# Side-chain recognition between a nanobody and an SRPBCC domain-containing protein

The target was an SRPBCC domain-containing protein from Scenedesmaceae.

Target sequence: MISTVCKIDTELVIPASPAQVWSVFGDFANWGQWNDFMVLPITPSTVGKNCRVLFHLDGGCIKRSVHDPEIMVLDKDRELRWKDYRGAIFSQFFRGSHWYVLQPLPNGHTRFVHGAEMMGLAIPFLGATMRATLQGYKRFNQALADEVVFRCKRQAGKRAVA

Starting nanobody, numbered sequentially along the chain: QVQLVESGGGLVQAGGSLRLSCAASGRTFSIKATGWFRQAQGKEREFVATIRFSDGITYYTNSVKGRFTISRDDATNTVYLQMNSLKPEDTAIYYCAAVVYDDVDDYSNPDEYRYWGQGTQVTVSS

Predicted structure:
Amino acid sequence: MISTVCKIDTELVIPASPAQVWSVFGDFANWGQWNDFMVLPITPSTVGKNCRVLFHLDGGCIKRSVHDPEIMVLDKDRELRWKDYRGAIFSQFFRGSHWYVLQPLPNGHTRFVHGAEMMGLAIPFLGATMRATLQGYKRFNQALADEVVFRCKRQAGKRAVA
Amino acid sequence: QVQLVESGGGLVQAGGSLRLSCAASGRTFSIKATGWFRQAQGKEREFVATIRFSDGITYYTNSVKGRFTISRDDATNTVYLQMNSLKPEDTAIYYCAAVVYDDVDDYSNPDEYRYWGQGTQVTVSS
Repeated sequence: MISTVCKIDTELVIPASPAQVWSVFGDFANWGQWNDFMVLPITPSTVGKNCRVLFHLDGGCIKRSVHDPEIMVLDKDRELRWKDYRGAIFSQFFRGSHWYVLQPLPNGHTRFVHGAEMMGLAIPFLGATMRATLQGYKRFNQALADEVVFRCKRQAGKRAVA
Repeated sequence: QVQLVESGGGLVQAGGSLRLSCAASGRTFSIKATGWFRQAQGKEREFVATIRFSDGITYYTNSVKGRFTISRDDATNTVYLQMNSLKPEDTAIYYCAAVVYDDVDDYSNPDEYRYWGQGTQVTVSS
């Protein structure tokens, strides 16, 4: 069956609170300091406004893609969500939604849920790009977790000395 | 995001010299300082020297002052540790490490260093 829908679902448990995760994740201008997959040349500001995201893909024919999605949710410590819709004609070929959700766990840790749903008549022809995107999400998630853990350790060391 | 590679280690007689190199690759613009730590067999990792990139100020542990010099070549993203008048006590694995934050309180604290190299062995014989 040929599908015009591609859904990506990833998650990772980060041994830190949602606020600690958001202190790194929510610093949108500095994503490039800890990850090599995505940067935000125009950062998320307000629901209903657009940001600009640049993806660095390792695979397929598309090495970089630039999107100006509309912010649908921007809830500190909880969720960032955006959608990419480029008018009625183009969006028949490609449109999508992309989300980042911080779910608190009973032990004080965070389940970081990172997913997307892409749709349109072009999707069947983008298999390599979608596989590269999935791998990029996984690298992003691990890079975020590593940076959060490092900053928590660094801050704990500063408090112990002070 | 940043990779650090040490080179220049080896075996040298007491009183001799070696120069260690630390080459950085990746997002090197984020590096604010580069330093050297060492770990002798059975001991904890100890601070050796650091150079801060913004102003070129250097820090040294007391046991190497006057013998070791840290320097930077901006053009090649390489930091050097010139080690003179080497003693058997200098025998250790030497690690290059990078700081990416502006608010460092203590450059001798390894917890300030985000990225680390794999190490290079320096052995000083009697």

All structures and binding effects described here were computed, and none was measured.

## CDR1 near the target's Gly32 and Gln33

The first mutant combined p.Ser30Ile and p.Thr34Met in the binder's CDR1, where neither original residue had a steady target contact. The pair was predicted to boost affinity, and both swaps were carried forward. Ile30 brushed the target's Gly32 and Gln33, while Met34 made no steady contact. A larger nonpolar side chain at 30 may have covered a little more surface, although this mutant could not separate the two swaps.

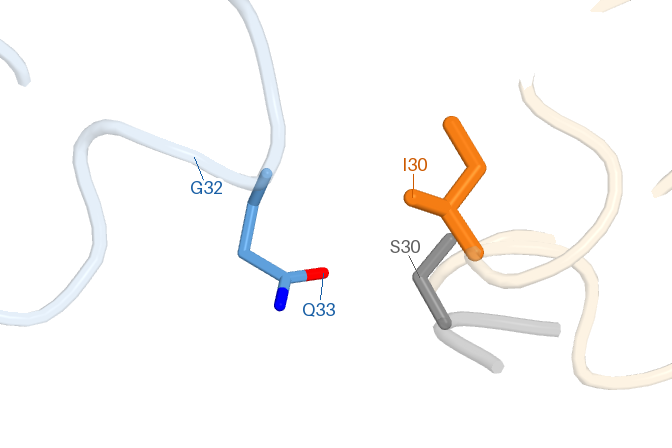
The p.Ser30Ile swap beside target Gly32 and Gln33, with the old side chain gray, the new one orange and target residues blue. Only one of the repeated predictions is pictured each time, with dashes for its possible hydrogen bonds; the text goes by what most predictions agree on, which may be fewer bonds.

## CDR3 along the target's helical face

The next mutant carried p.Tyr101Ser and p.Val104Thr. Binder Tyr101 had hydrogen-bonded to target Glu147 and rested against Phe150 and Arg154, whereas Val104 had only grazed Arg154. The bottom line was poorer predicted binding. Ser101 and Thr104 each skimmed Arg154, and binder Asp111 gained contact with target Lys153. Serine was probably too short to replace either the ring's packing or the reach of its hydroxyl.

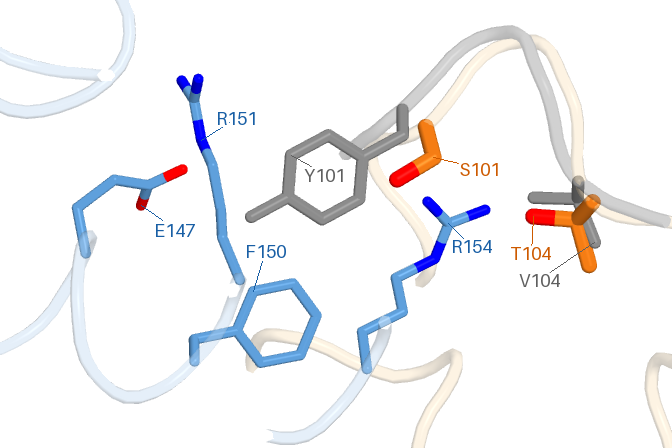
The p.Tyr101Ser and p.Val104Thr swaps with target Glu147, Phe150, Arg151 and Arg154.

The same tyrosine was changed by p.Tyr101Ile, together with p.Asp103Arg, which replaced a salt-bridge partner of target Arg154. The computed verdict was strongly destabilizing for binding. No reliable pose emerged, so new contacts could not be assigned. Isoleucine lacked the hydroxyl, and arginine brought positive charge toward an already basic patch; either could have contributed.

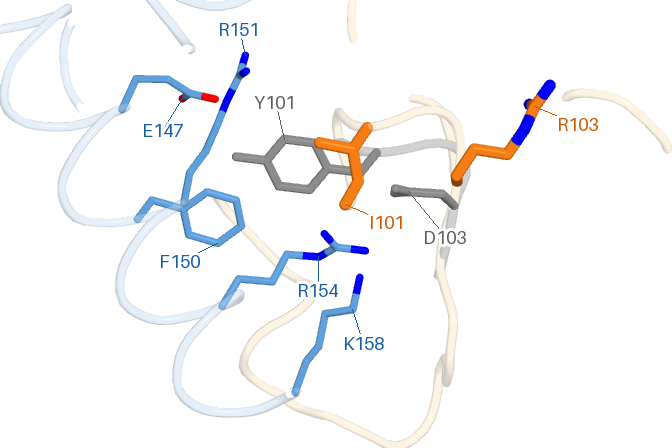
The p.Tyr101Ile and p.Asp103Arg swaps with target Glu147, Phe150, Arg151, Arg154 and Lys158.

Farther along CDR3, p.Asp111Thr was paired with p.Tyr113Lys. Asp111 had lightly touched target Phe150, Lys153, Arg154 and Gly157, and Tyr113 had just reached Phe150. These swaps severely compromised predicted affinity, and the binder could not be placed with confidence. Such faint contacts did not explain so large a loss. The added net positive charge may have been unwelcome, or Tyr113 may have supported the loop's shape.

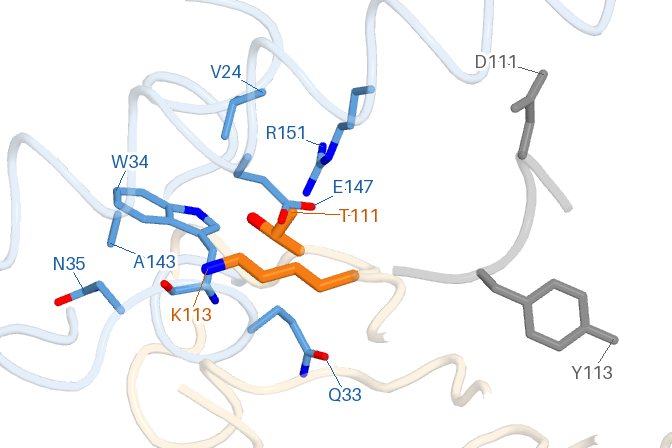
The p.Asp111Thr and p.Tyr113Lys mutant laid onto the earlier design's pose, with target Val24, Gln33, Trp34, Asn35, Ala143, Glu147 and Arg151.

The single swap p.Asp103Tyr replaced the binder carboxylate that paired with target Arg154. Modelled binding was far poorer, with no dependable pose. Because nothing else had changed, this pointed directly to Asp103. The likely need was a compact, negatively charged side chain, which neither tyrosine nor the earlier arginine supplied.

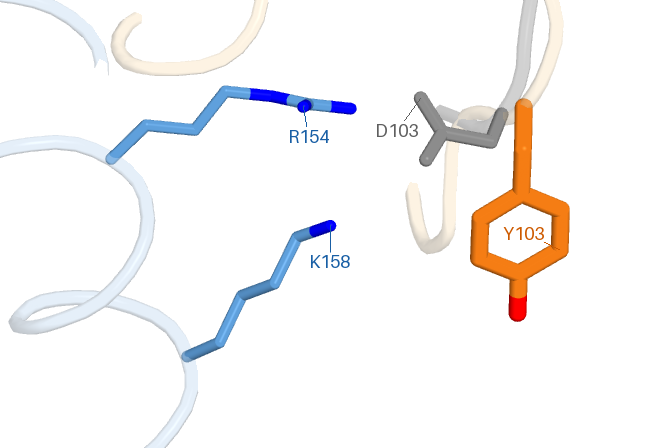
The p.Asp103Tyr swap beside target Arg154 and Lys158.

Another aspartate became tyrosine in p.Asp111Tyr, this time one with only glancing contacts to target Phe150, Lys153, Arg154 and Gly157. The change was predicted to stabilize binding, and the mutant became the best design so far. Tyr111 settled against Gly157. Glycine leaves the helix backbone exposed, which plausibly offered the ring a flat resting place. Unlike Asp103, this aspartate had no salt bridge to lose.

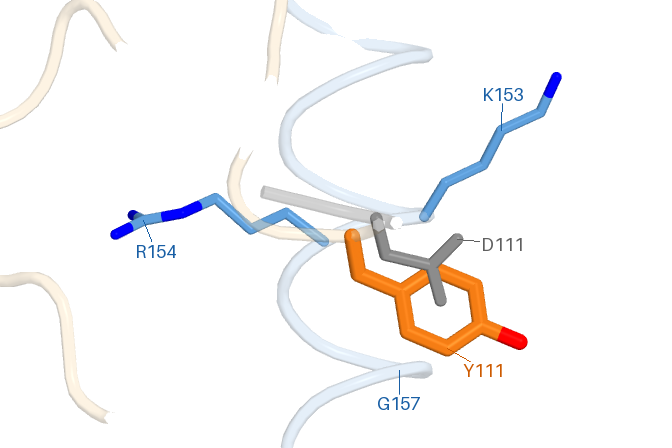
The p.Asp111Tyr swap beside target Lys153, Arg154 and Gly157.

## Positions in and around CDR1 and CDR3

Two binder arginines were exchanged in p.Arg27Gln and p.Arg114Ser. Arg27, in CDR1, had hydrogen-bonded to the backbone of target Gly32 and Asn35. Arg114, in CDR3, had formed a salt bridge with Glu147 and leaned on Phe150. The pair sharply reduced predicted affinity and left no credible pose. Shorter, neutral side chains probably loosened the hold on both target patches, but the loss could not be divided between them.

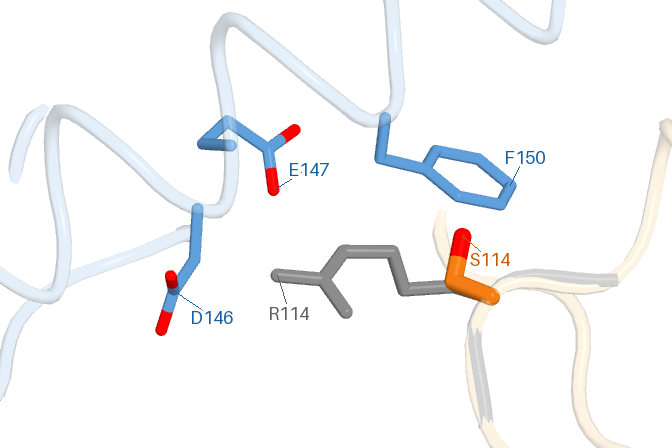
The p.Arg114Ser swap, with the mutant laid onto the earlier design's pose beside target Asp146, Glu147 and Phe150.

At the base of CDR3, p.Val99Ala shortened a residue with no steady target contact. Computed binding was essentially unaffected, and the best design so far kept valine. Ala99 also stayed clear of the target, suggesting that the extra bulk mattered little to recognition.

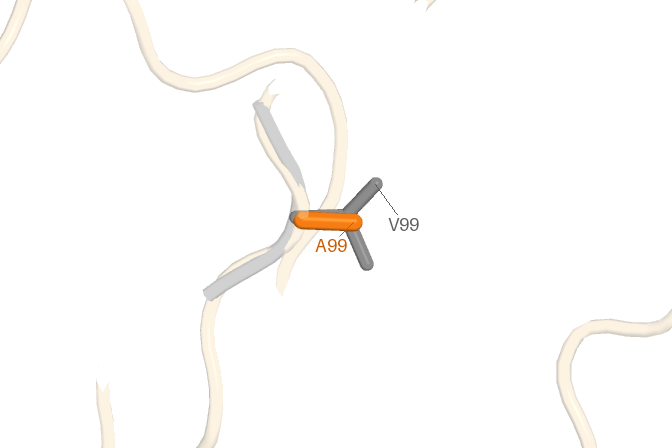
The p.Val99Ala swap, with no target residue close enough to be drawn.

In CDR1, p.Ile30Leu altered a side chain that by then lay against target Gln33. The predicted verdict was neutral, and isoleucine stayed. Leu30 lay against the same glutamine, so this contact apparently accepted either branching pattern in a nonpolar residue of that size.

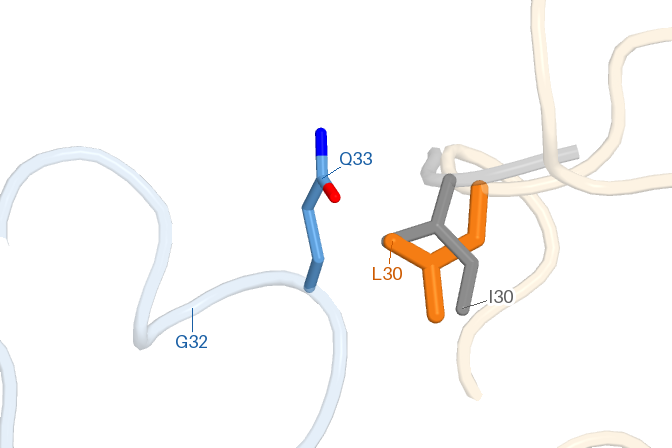
The p.Ile30Leu swap beside target Gly32 and Gln33.

The swaps p.Phe29Ser and p.Tyr111Asn replaced an aromatic ring in each loop. Phe29 had grazed target Gly32, and Tyr111 had covered Gly157. Together they compromised modelled affinity and were dropped. Ser29 had no steady contact, and Asn111 only brushed Phe150, Lys153 and Arg154. Binder Gln1 gained contact with target Asn35, but binder Asp103 lost a backbone hydrogen bond to Arg154. The result fitted a benefit from the ring at 111, although losing Phe29 may also have mattered.

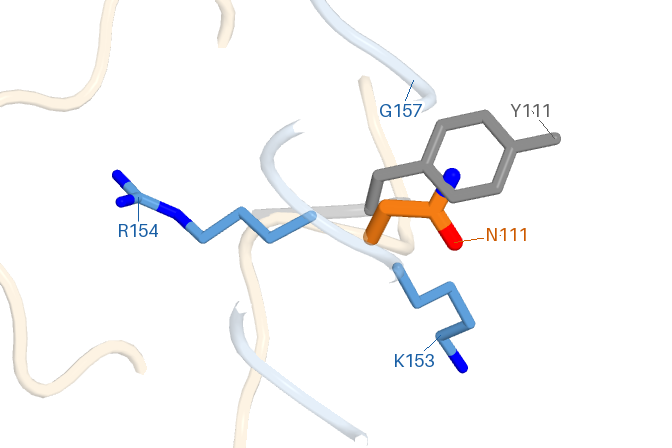
The p.Tyr111Asn swap beside target Lys153, Arg154 and Gly157.

With p.Met34Thr, a binder position lacking steady target contact returned to its starting residue. Predicted binding came out about the same, and methionine remained for the time being. Thr34 likewise made no steady contact. In hindsight, Ile30 was the likelier source of the first mutant's gain.

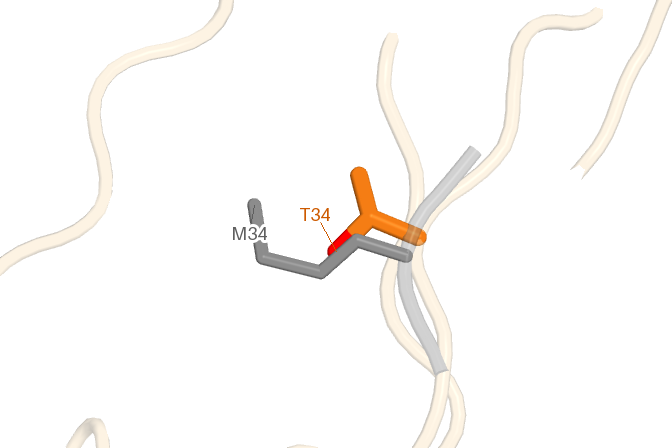
The p.Met34Thr swap, with no target residue near enough to appear.

## CDR3 near the target's Arg154 and Lys158

The following mutant joined p.Tyr111Asp to p.Glu112Trp. Tyr111 had rested on target Gly157, and Glu112 had formed salt bridges with Arg154 and Lys158. The computed verdict was destabilizing. Both new residues lay against Arg154, but the salt bridges from 112 were gone. Binder Asp103 lost its salt bridge and backbone hydrogen bond to Arg154, and Tyr101 traded packing on that arginine for packing on Glu147. Exchanging the order of ring and acid seemed to disturb the whole network, though undoing p.Asp111Tyr could itself have accounted for a loss.

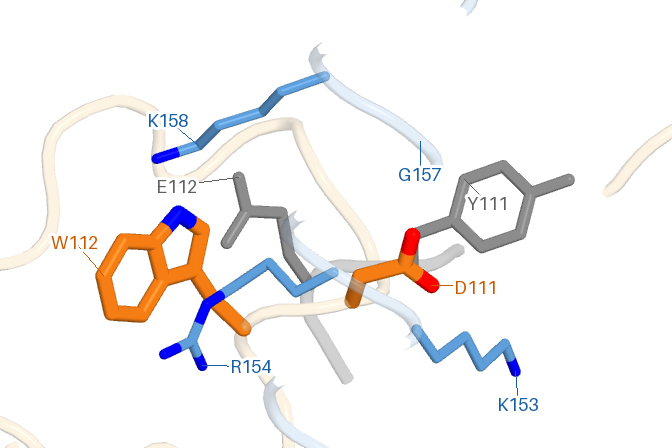
The p.Tyr111Asp and p.Glu112Trp swaps with target Lys153, Arg154, Gly157 and Lys158.

The p.Met34Thr swap was then combined with p.Pro110Glu in CDR3. Neither old residue had steadily touched the target. This combination boosted predicted affinity and became the best design so far. Neither new residue made a steady contact, but binder Tyr111 now also lay against target Arg154 and Lys158. Since p.Met34Thr alone had been neutral, Glu110 was the probable cause. Removing proline may have let the neighboring ring settle, or the added negative charge may have suited the basic helix.

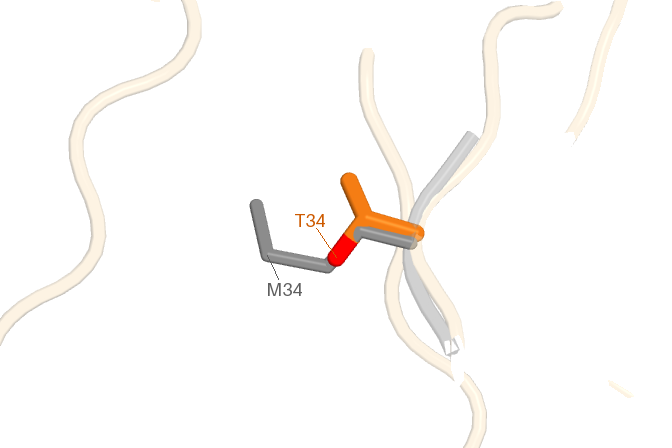
The p.Met34Thr swap, with no target residue within drawing range.

## Polar contacts of CDR1 and CDR3

The swap p.Arg27Asp reversed the charge of the binder residue that hydrogen-bonded to the backbone of target Gly32. The bottom line was much poorer predicted binding. Asp27 made only faint contact with Gly32. A short carboxylate cannot donate a hydrogen bond to a backbone carbonyl, and the earlier glutamine, though a donor, lacked arginine's reach and charge.

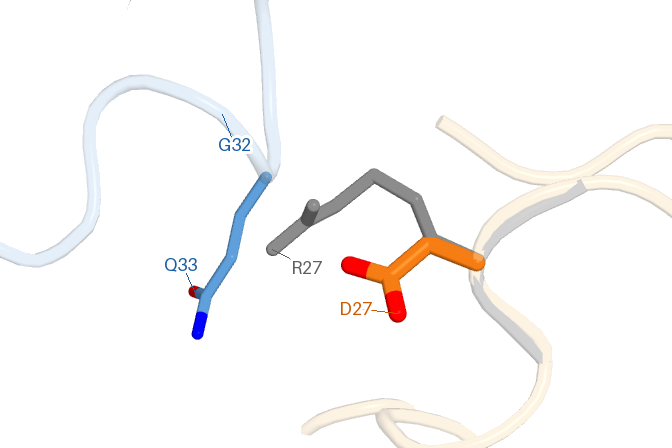
The p.Arg27Asp swap beside target Gly32 and Gln33, with the old binder laid onto the new pose.

In CDR3, p.Val100Asp accompanied p.Asp105Glu. Val100 had skimmed target Gln33, and Asp105 had formed a salt bridge with Lys158. The pair was predicted to be strongly destabilizing for binding. Glu105 kept the salt bridge and lay along the lysine, while Asp100 made no steady contact. The pose shifted: binder Tyr101 hydrogen-bonded to target Arg154 instead of Glu147, Arg27 lost its bond to Gly32, and Ile30 left Gln33. A charge at the formerly nonpolar position 100 may have displaced the binder, but so might the longer side chain at 105.

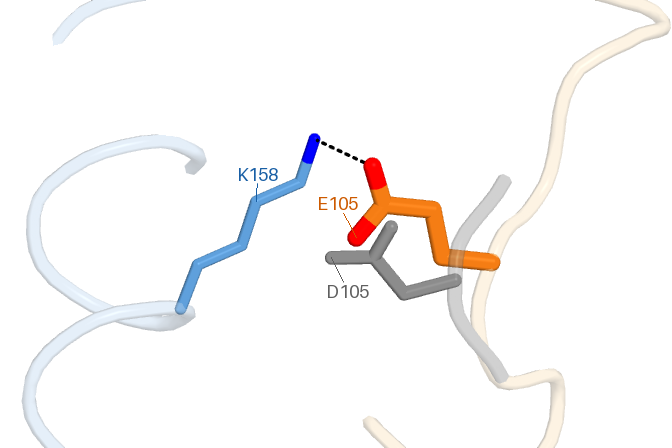
The p.Asp105Glu swap beside target Lys158.

## What the target wanted from a binder

The best design overall carried p.Ser30Ile, p.Pro110Glu and p.Asp111Tyr, with Thr34 restored. Its predicted binding was far better than that of the starting nanobody, and its interface was modelled with moderate confidence.

Final sequence: QVQLVESGGGLVQAGGSLRLSCAASGRTFIIKATGWFRQAQGKEREFVATIRFSDGITYYTNSVKGRFTISRDDATNTVYLQMNSLKPEDTAIYYCAAVVYDDVDDYSNEYEYRYWGQGTQVTVSS

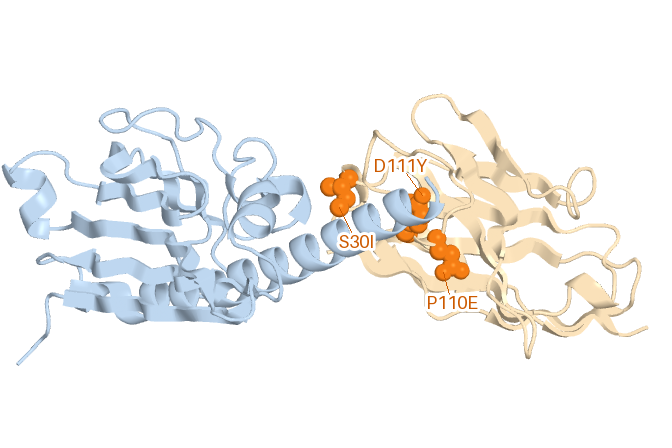
The whole final complex, with the target pale blue, the binder pale orange and side chains that differ from the start as orange spheres.

Along the target's helical face, the predictions favored matched charges flanked by aromatic rings. Binder Asp103, Asp105 and Glu112 paired with the basic patch of target Arg154 and Lys158, and Asp103 added backbone hydrogen bonds there. Binder Tyr101 and Arg114 both engaged target Glu147 and rested on Phe150. Tyr111 spread across target Arg154, Gly157, Lys158 and Val161, apparently helped by glutamate in place of proline at 110. Single swaps supported Asp103 and Tyr111, while the case for the others rested on contacts and paired changes.

At the target's other patch, the predictions favored binder Arg27 as a long donor to the Gly32 backbone, with isoleucine or leucine at 30 against Gln33. Framework Gln1 also hydrogen-bonded to the backbone of target Trp34. Binder positions 34 and 99 tolerated the modest changes tried.

The predictions argued most directly against an acid at binder position 27 and against replacing the acid at 103 with a bulky residue. Less certainly, they disfavored losing the rings at 101 or 113, removing the charges at 112 or 114, and combining an acid at 100 with a longer one at 105.